Side-chain substitutions in a minibinder against coiled-coil-helix-coiled-coil-helix domain-containing protein 7

A phenylalanine in a loop between two helices marks the site studied here on coiled-coil-helix-coiled-coil-helix domain-containing protein 7 from Endopterygota. The flanking helices add aromatic, polar and basic side chains.

Target sequence: MPRNPNAERDNPCLKEQELSFKCLNKNNFDRDKCEVYFANYNNCKEFWNKVRSDRRAQGIVPYLPPVEERAEIKADYMKTKPKL

Starting design, a helical minibinder of 93 residues: SSKKEEEKEVKELFKLVNKLSAKSEKKMLSLLNEKPAADAMAVLQDLLQYKDKGMSEKEVIEKYEELSEDWKESYVAMYRNYSKDIEKLIKKD

This is the structural model for those sequences.
């Protein structure tokens, strides 16, 4: 199996992406049957793109946080989400 | 420059993906799943989501420019390695 250097280090949404691939495989690659998994993957990408954009604006490198910092950073962002 | 050529390649890749029928999208996903091509599969998944949202080429390039360099390379590699396979599926449609 080829190793992807973009694995967990470079893809904060690797698990969500893998779940969408599993759904495609189970459902004969019918994307419509897998919309929930694609939405989850997309939401994950949008979140980390927001984090990258904020860090770029603040001059903090690396723009994508290292793996070990991600849980804390995610928790901090979730504190600012209004609950409605 | 190499950066401008790569941007053109990603635009062309998205144009090709937009031309795929739903049946050919499934065939392309199946083809990539059978190869050791996880990055190419991920790129196609992204482009199909952009297609579903009706994104313009400009909007897609804006998303592409936000990617890490490794992911940008994966988009370019998708075009260079698989554009002919996509073209063949378009012709069969």
């Amino acid at each position: 199996m080829p190793r992807n250097p973009n694995a967990e280090r470079d893809n904060p949404c690797l698990k969500e992406q893998e779940l969408s691939f599993k759904c495609l495989n189970k459902n004969n690659f019918d994307r419509d049957k897998c919309e929930v998994y694609f939405a989850n993957y997309n939401n994950c990408k949008e979140f980390w793109n927001k984090v990258r954009s904020d860090r770029r604006a603040q001059g903090i490198v690396p723009y994508l946080p290292p793996v070990e910092e991600r849980a804390e950073i995610k928790a901090d962002y979730m504190k600012t989400k209004p609950k409605l | 420059s190499s950066k401008k050529e790569e941007e053109k390649e990603v635009k062309e890749l998205f144009k090709l993906v937009n031309k795929l029928s739903a049946k050919s999208e499934k065939k392309m996903l199946s083809l990539l799943n059978e190869k050791p091509a996880a990055d190419a599969m991920a790129v196609l998944q992204d482009l199909l989501q952009y297609k579903d949202k009706g994104m313009s080429e400009k909007e897609v390039i804006e998303k592409y420019e936000e990617l890490s360099e490794d992911w940008k390379e994966s988009y370019v590699a998708m075009y260079r390695n698989y554009s002919k396979d996509i073209e063949k599926l378009i012709k069969k449609d």

Every structure and effect reported here is computed rather than measured. Each variant is built on and compared with the working design, the best so far.

The predicted outcome of Leu29 to Tyr, Pro36 to Phe and Leu48 to Asp is a loss of binding. Both binder leucines originally lie against target Arg31, and Leu29 also meets target Phe29, while the loop proline only grazes target Pro2. The variant cannot be placed reliably, and no single substitution can be blamed.

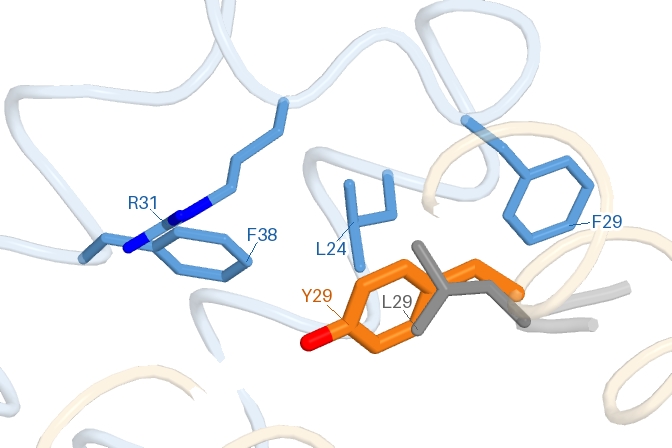
Binder Leu29 to Tyr, with the old side chain gray, the new one orange, and target Leu24, Phe29, Arg31 and Phe38 blue. In every panel, a dashed line is a polar contact in that particular model; the description keeps to bonds found in a majority of the models.

With Leu29 to Glu alone, the binder is predicted to hold the target far more loosely. No dependable pose emerges. A carboxylate probably cannot replace leucine's nonpolar packing against target Phe29 and Arg31, despite the arginine's opposite charge.

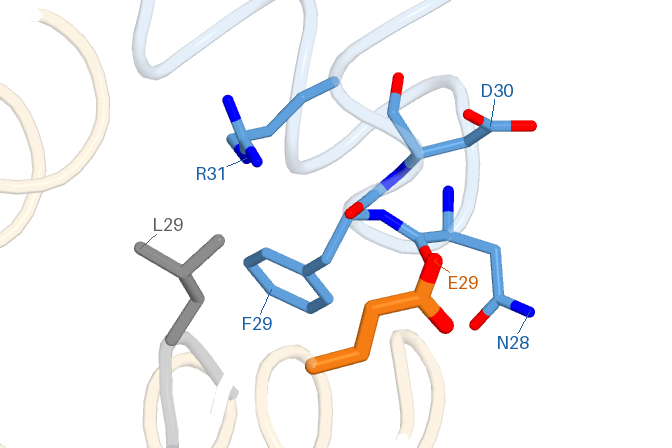
Binder Leu29 to Glu, overlaid on the earlier pose, near target Phe29, Asp30 and Arg31.

The variant combining Glu25 to Gly, Gln49 to Ile and Lys53 to Glu is expected to bind far less strongly. It gives up two salt bridges, binder Glu25 with target Arg31 and binder Lys53 with target Glu46, and alters a light contact with target Phe38 and Asn42. Lost charge pairing is a plausible cause, although the new arrangement is uncertain.

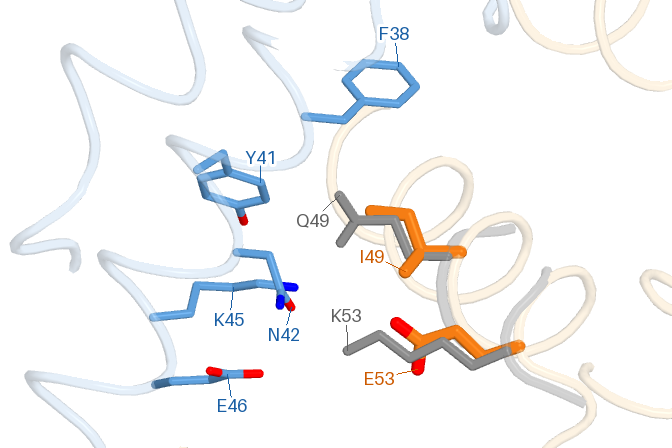
Binder Gln49 to Ile and Lys53 to Glu, overlaid on the earlier pose, near target Phe38, Asn42 and Glu46.

Under Glu66 to His, predicted affinity goes down. The glutamate, in binder helix 4, has a backbone hydrogen bond with target Arg52. Without a trustworthy pose for the variant, the fate of that bond is unclear.

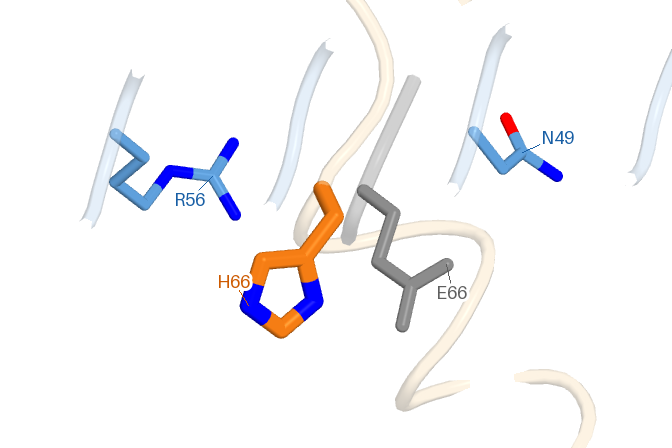
Binder Glu66 to His near target Asn49 and Arg56.

The outcome of Gln45 to Met is a large gain in predicted binding. The glutamine, in binder helix 3, hydrogen-bonds to target Ser20 and rests against Phe38 and Tyr41. Methionine lies against target Arg31 and Phe38 in a shifted pose, which also brings binder Lys26 onto target Asp30. A flexible nonpolar chain seems to suit this aromatic surface better than an amide. This variant becomes the working design.

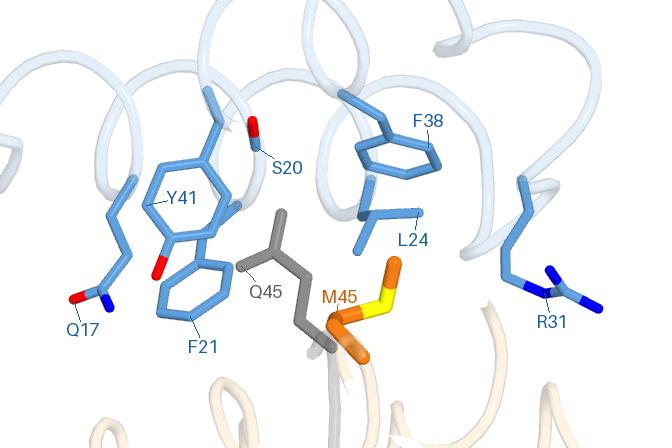
Binder Gln45 to Met among target Ser20, Phe21, Arg31, Phe38 and Tyr41.

With Gln49 to Glu, Tyr50 to Leu and Asp52 to Glu, modelled binding is far looser. Beforehand, binder Gln49 hydrogen-bonds to target Asn42 and binder Asp52 pairs with target Arg31, while the tyrosine has no lasting contact. Altered charge and reach may upset these polar links, but the variant's placement is too uncertain to tell.

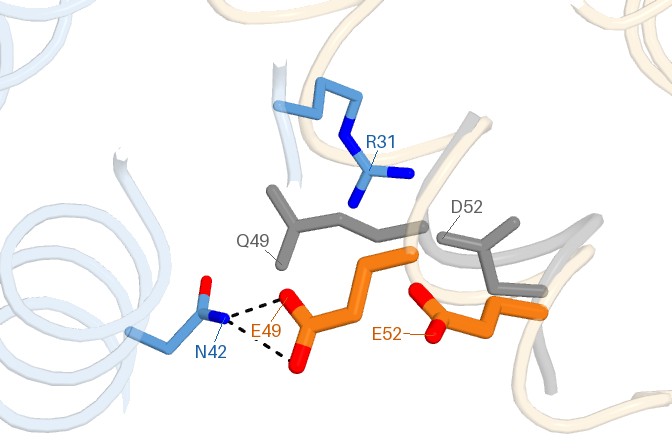
Binder Gln49 to Glu and Asp52 to Glu with target Arg31 and Asn42.

The variant carrying Lys26 to Trp, Leu29 to Met and Asn33 to Gln is predicted to bind much less strongly. All three original residues sit in binder helix 2 against target Phe29, and the asparagine also hydrogen-bonds to target Asn25. Reshaping them together may spoil the fit around the ring, though no reliable pose confirms this.

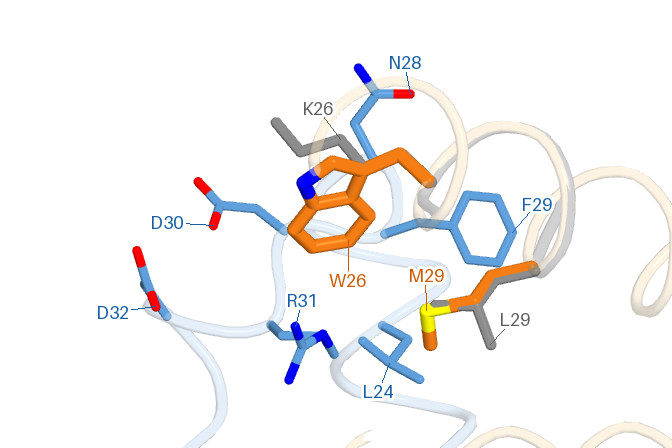
Binder Lys26 to Trp and Leu29 to Met, overlaid on the earlier pose, near target Phe29, Asp30 and Arg31.

Under Ser30 to Lys, Pro36 to Gly and Trp71 to Gln, computed affinity goes up. Binder position 30 stays against target Phe29, position 36 still has no steady partner, and position 71 trades faint contacts with target Asn11 and Gln17 for others with Asn49 and Arg52. The pose shifts, moving binder Met45 off target Arg31 and onto Phe21. That repacking may help, but the credit cannot be divided. All three substitutions are carried forward.

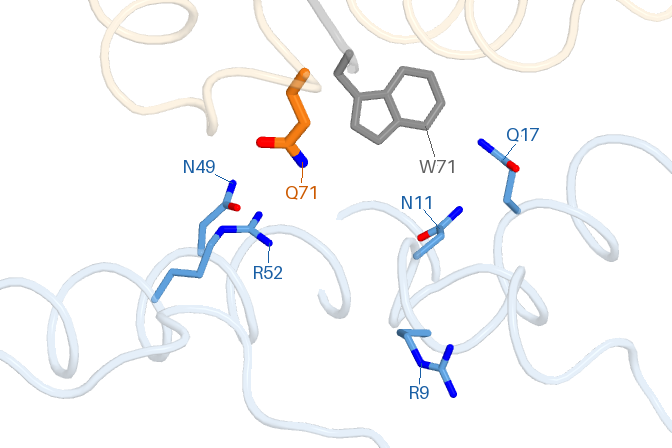
Binder Trp71 to Gln with target Asn11, Gln17, Asn49 and Arg52.

The predicted outcome of Met45 to Ser is a loss of binding. Methionine fits against target Phe21, Phe38 and Tyr41, whereas serine only brushes Phe21, Leu24 and Phe38. Binder Gln49 settles onto target Phe38, apparently without making up for the missing nonpolar surface.

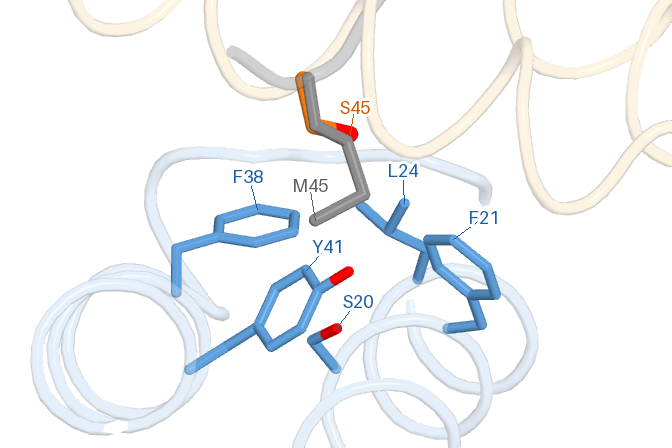
Binder Met45 to Ser among target Phe21, Leu24, Phe38 and Tyr41.

With Met41 to Ile, Met45 to Trp and Ser68 to Asn, the binder is predicted to hold far more loosely. Binder positions 41 and 68 keep their respective target partners, Phe21 and Arg52. Tryptophan meets target Leu24 and Phe38 but loses methionine's contacts with Phe21 and Tyr41. Its rigid bulk may fit poorly, although this variant does not isolate it.

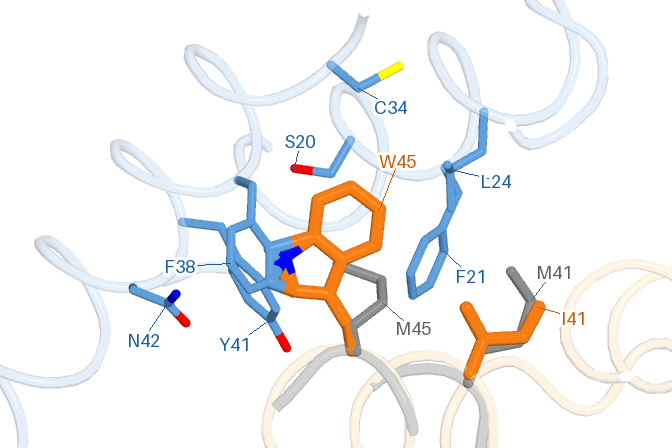
Binder Met45 to Trp and Met41 to Ile near target Phe21, Leu24, Phe38 and Tyr41.

The Ala38 to Lys variant is expected to bind about as strongly as the working design. Alanine skims target Gln17 and Phe21. Lysine makes fuller contact with that phenylalanine while binder Met45 loses it, so the changes may cancel. Alanine stays.

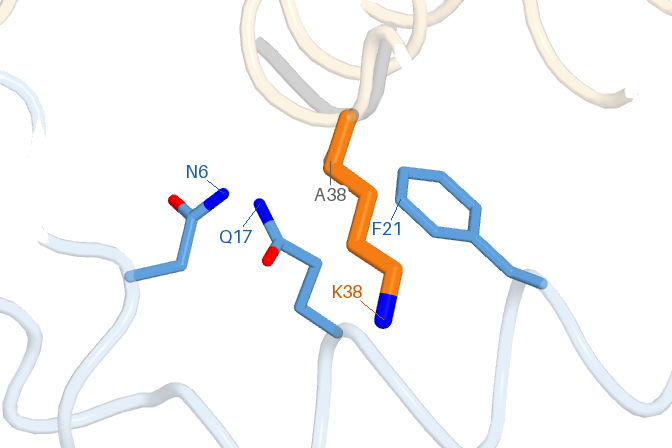
Binder Ala38 to Lys near target Asn6, Gln17 and Phe21.

Under Asn33 to Tyr, predicted affinity rises. Asparagine hydrogen-bonds to target Asn25 and touches Phe29. Tyrosine gives up the bond but spans target Phe21, Asn25 and Phe29, and binder Met41 now reaches target Phe29 too. The ring probably helps by joining both phenylalanines into one packed surface. Tyr33 enters the working design.

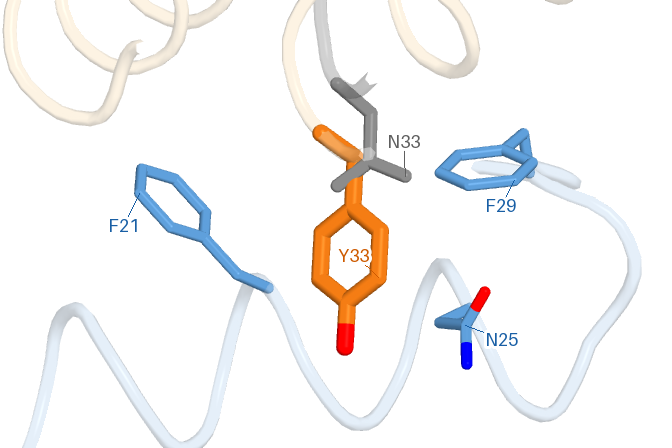
Binder Asn33 to Tyr with target Phe21, Asn25 and Phe29.

The outcome of Ala38 to Ser, Gln71 to Glu and Lys88 to Glu is no real change in predicted binding. Binder Glu71 turns a glancing contact with target Arg52 into a salt bridge, while position 38 remains marginal and position 88 unengaged. The bridge may be too exposed to water to add much. None of the three is kept.

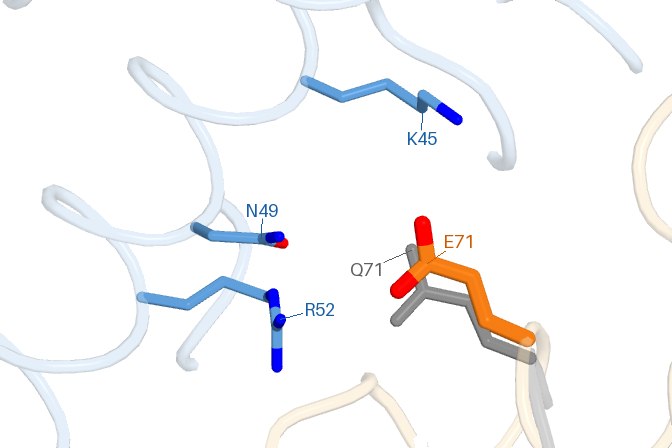
Binder Gln71 to Glu near target Lys45, Asn49 and Arg52.

With Tyr33 to Lys, modelled binding is far looser. Lysine still lies along target Asn25 and Phe29 but misses Phe21, and binder Met41 loses target Phe29. The contacts that arrived with tyrosine thus disappear, suggesting that a slender, charged chain cannot stand in for the ring.

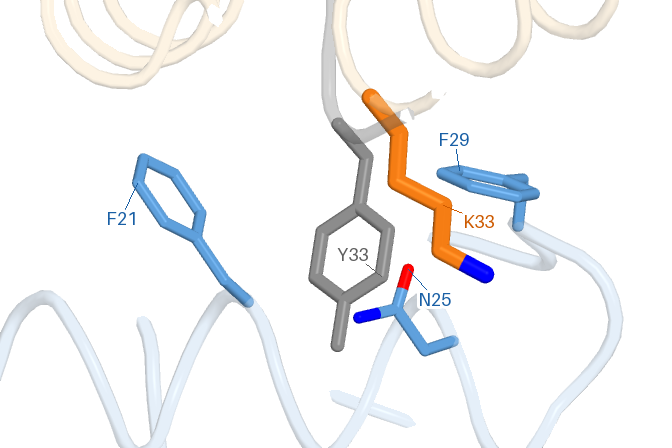
Binder Tyr33 to Lys with target Phe21, Asn25 and Phe29.

The Met45 to Val variant is predicted to bind about as strongly as the working design. Methionine here contacts target Phe21, Leu24 and Phe38, and valine keeps only Phe38, so the contacts alone do not explain the tie. Given the poorer results with glutamine and serine, nonpolar character may matter more than reach. Methionine is retained.

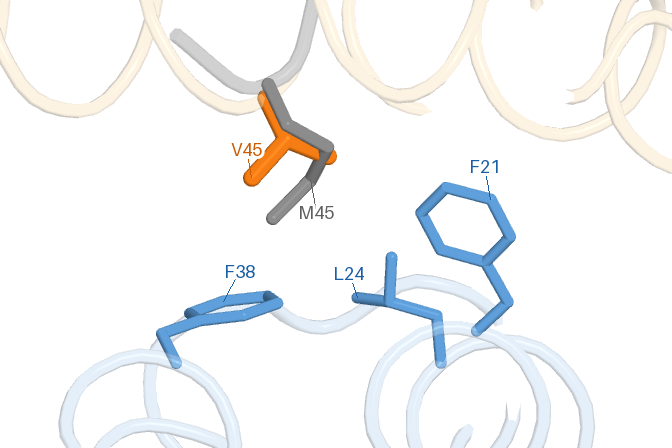
Binder Met45 to Val among target Phe21, Leu24 and Phe38.

Under Lys26 to Leu, Tyr33 to Ser and Met45 to Trp, computed affinity falls sharply. The variant changes a neighbour of target Phe29, removes the ring spanning target Phe21 and Phe29, and adds bulk beside Phe38. Any of these could contribute, and no credible pose separates them.

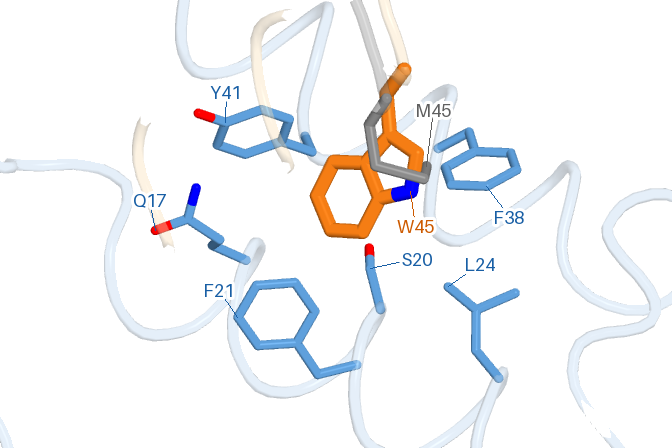
Binder Met45 to Trp among target Phe21, Leu24, Phe38 and Tyr41.

The predicted outcome of Ala38 to Gly is essentially unchanged binding. Both residues only graze target Gln17 and Phe21, so the methyl group appears to contribute little. The working design keeps alanine.

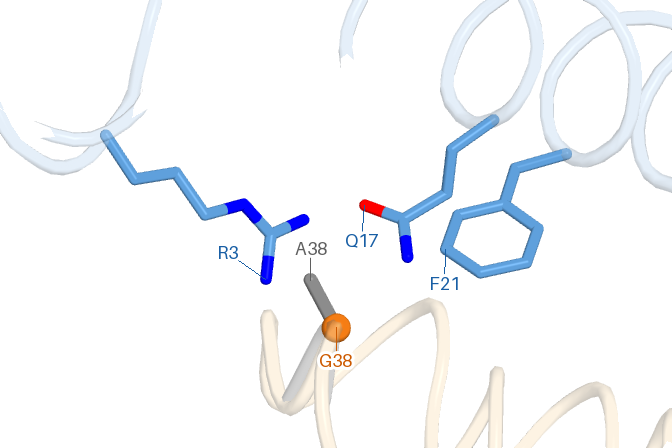
Binder Ala38 to Gly near target Arg3, Gln17 and Phe21.

With Lys11 to Ile, the variant is expected to bind much like the working design. Neither side chain, in binder helix 1, makes lasting contact with the target, which likely explains the indifference. The substitution is not adopted.

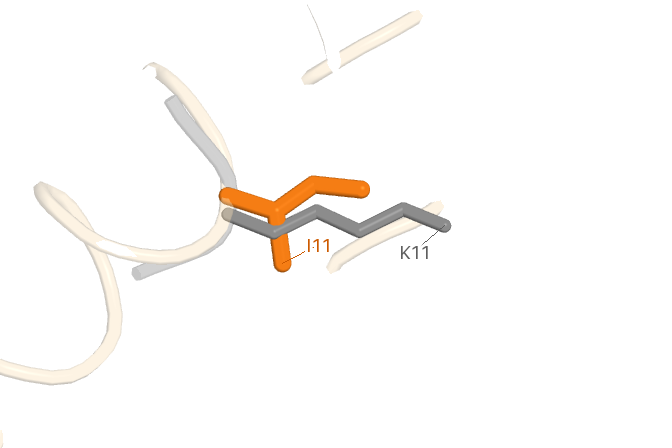
Binder Lys11 to Ile, with no target residue close enough to be drawn.

The best design overall carries Ser30 to Lys, Asn33 to Tyr, Pro36 to Gly, Gln45 to Met and Trp71 to Gln. It ranks far above the start in predicted binding, and its interface is modelled with confidence.

Final sequence: SSKKEEEKEVKELFKLVNKLSAKSEKKMLKLLYEKGAADAMAVLMDLLQYKDKGMSEKEVIEKYEELSEDQKESYVAMYRNYSKDIEKLIKKD

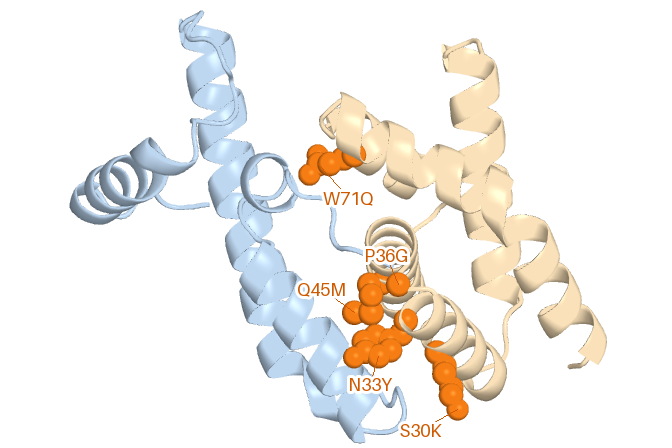
The final complex, with the target pale blue, the binder pale orange and side chains that differ from the start as orange spheres.

The predictions favor a binder whose second and third helices cover target Phe21, Phe29 and Phe38 with nonpolar surface. The clearest preferences on the binder are tyrosine at position 33, a moderately sized hydrophobic residue such as methionine or valine at 45, and leucine at 29. Binder Lys26, Lys30 and Met41 complete the packing around target Phe29, and binder Leu48 rests against target Arg31. Polar links surround this patch, although none is tested alone: binder Glu25 and Asp52 pair with target Arg31, binder Asp46 with target Lys45, and binder Gln49 with target Asn42. Binder positions 11 and 38 tolerate the substitutions tried.

The predictions disfavor glutamate at binder position 29, lysine at 33, serine or glutamine at 45, and histidine at 66. Tryptophan at 45 and changes to the acidic partners of target Arg31 also look unfavorable, though that evidence comes only from combined substitutions.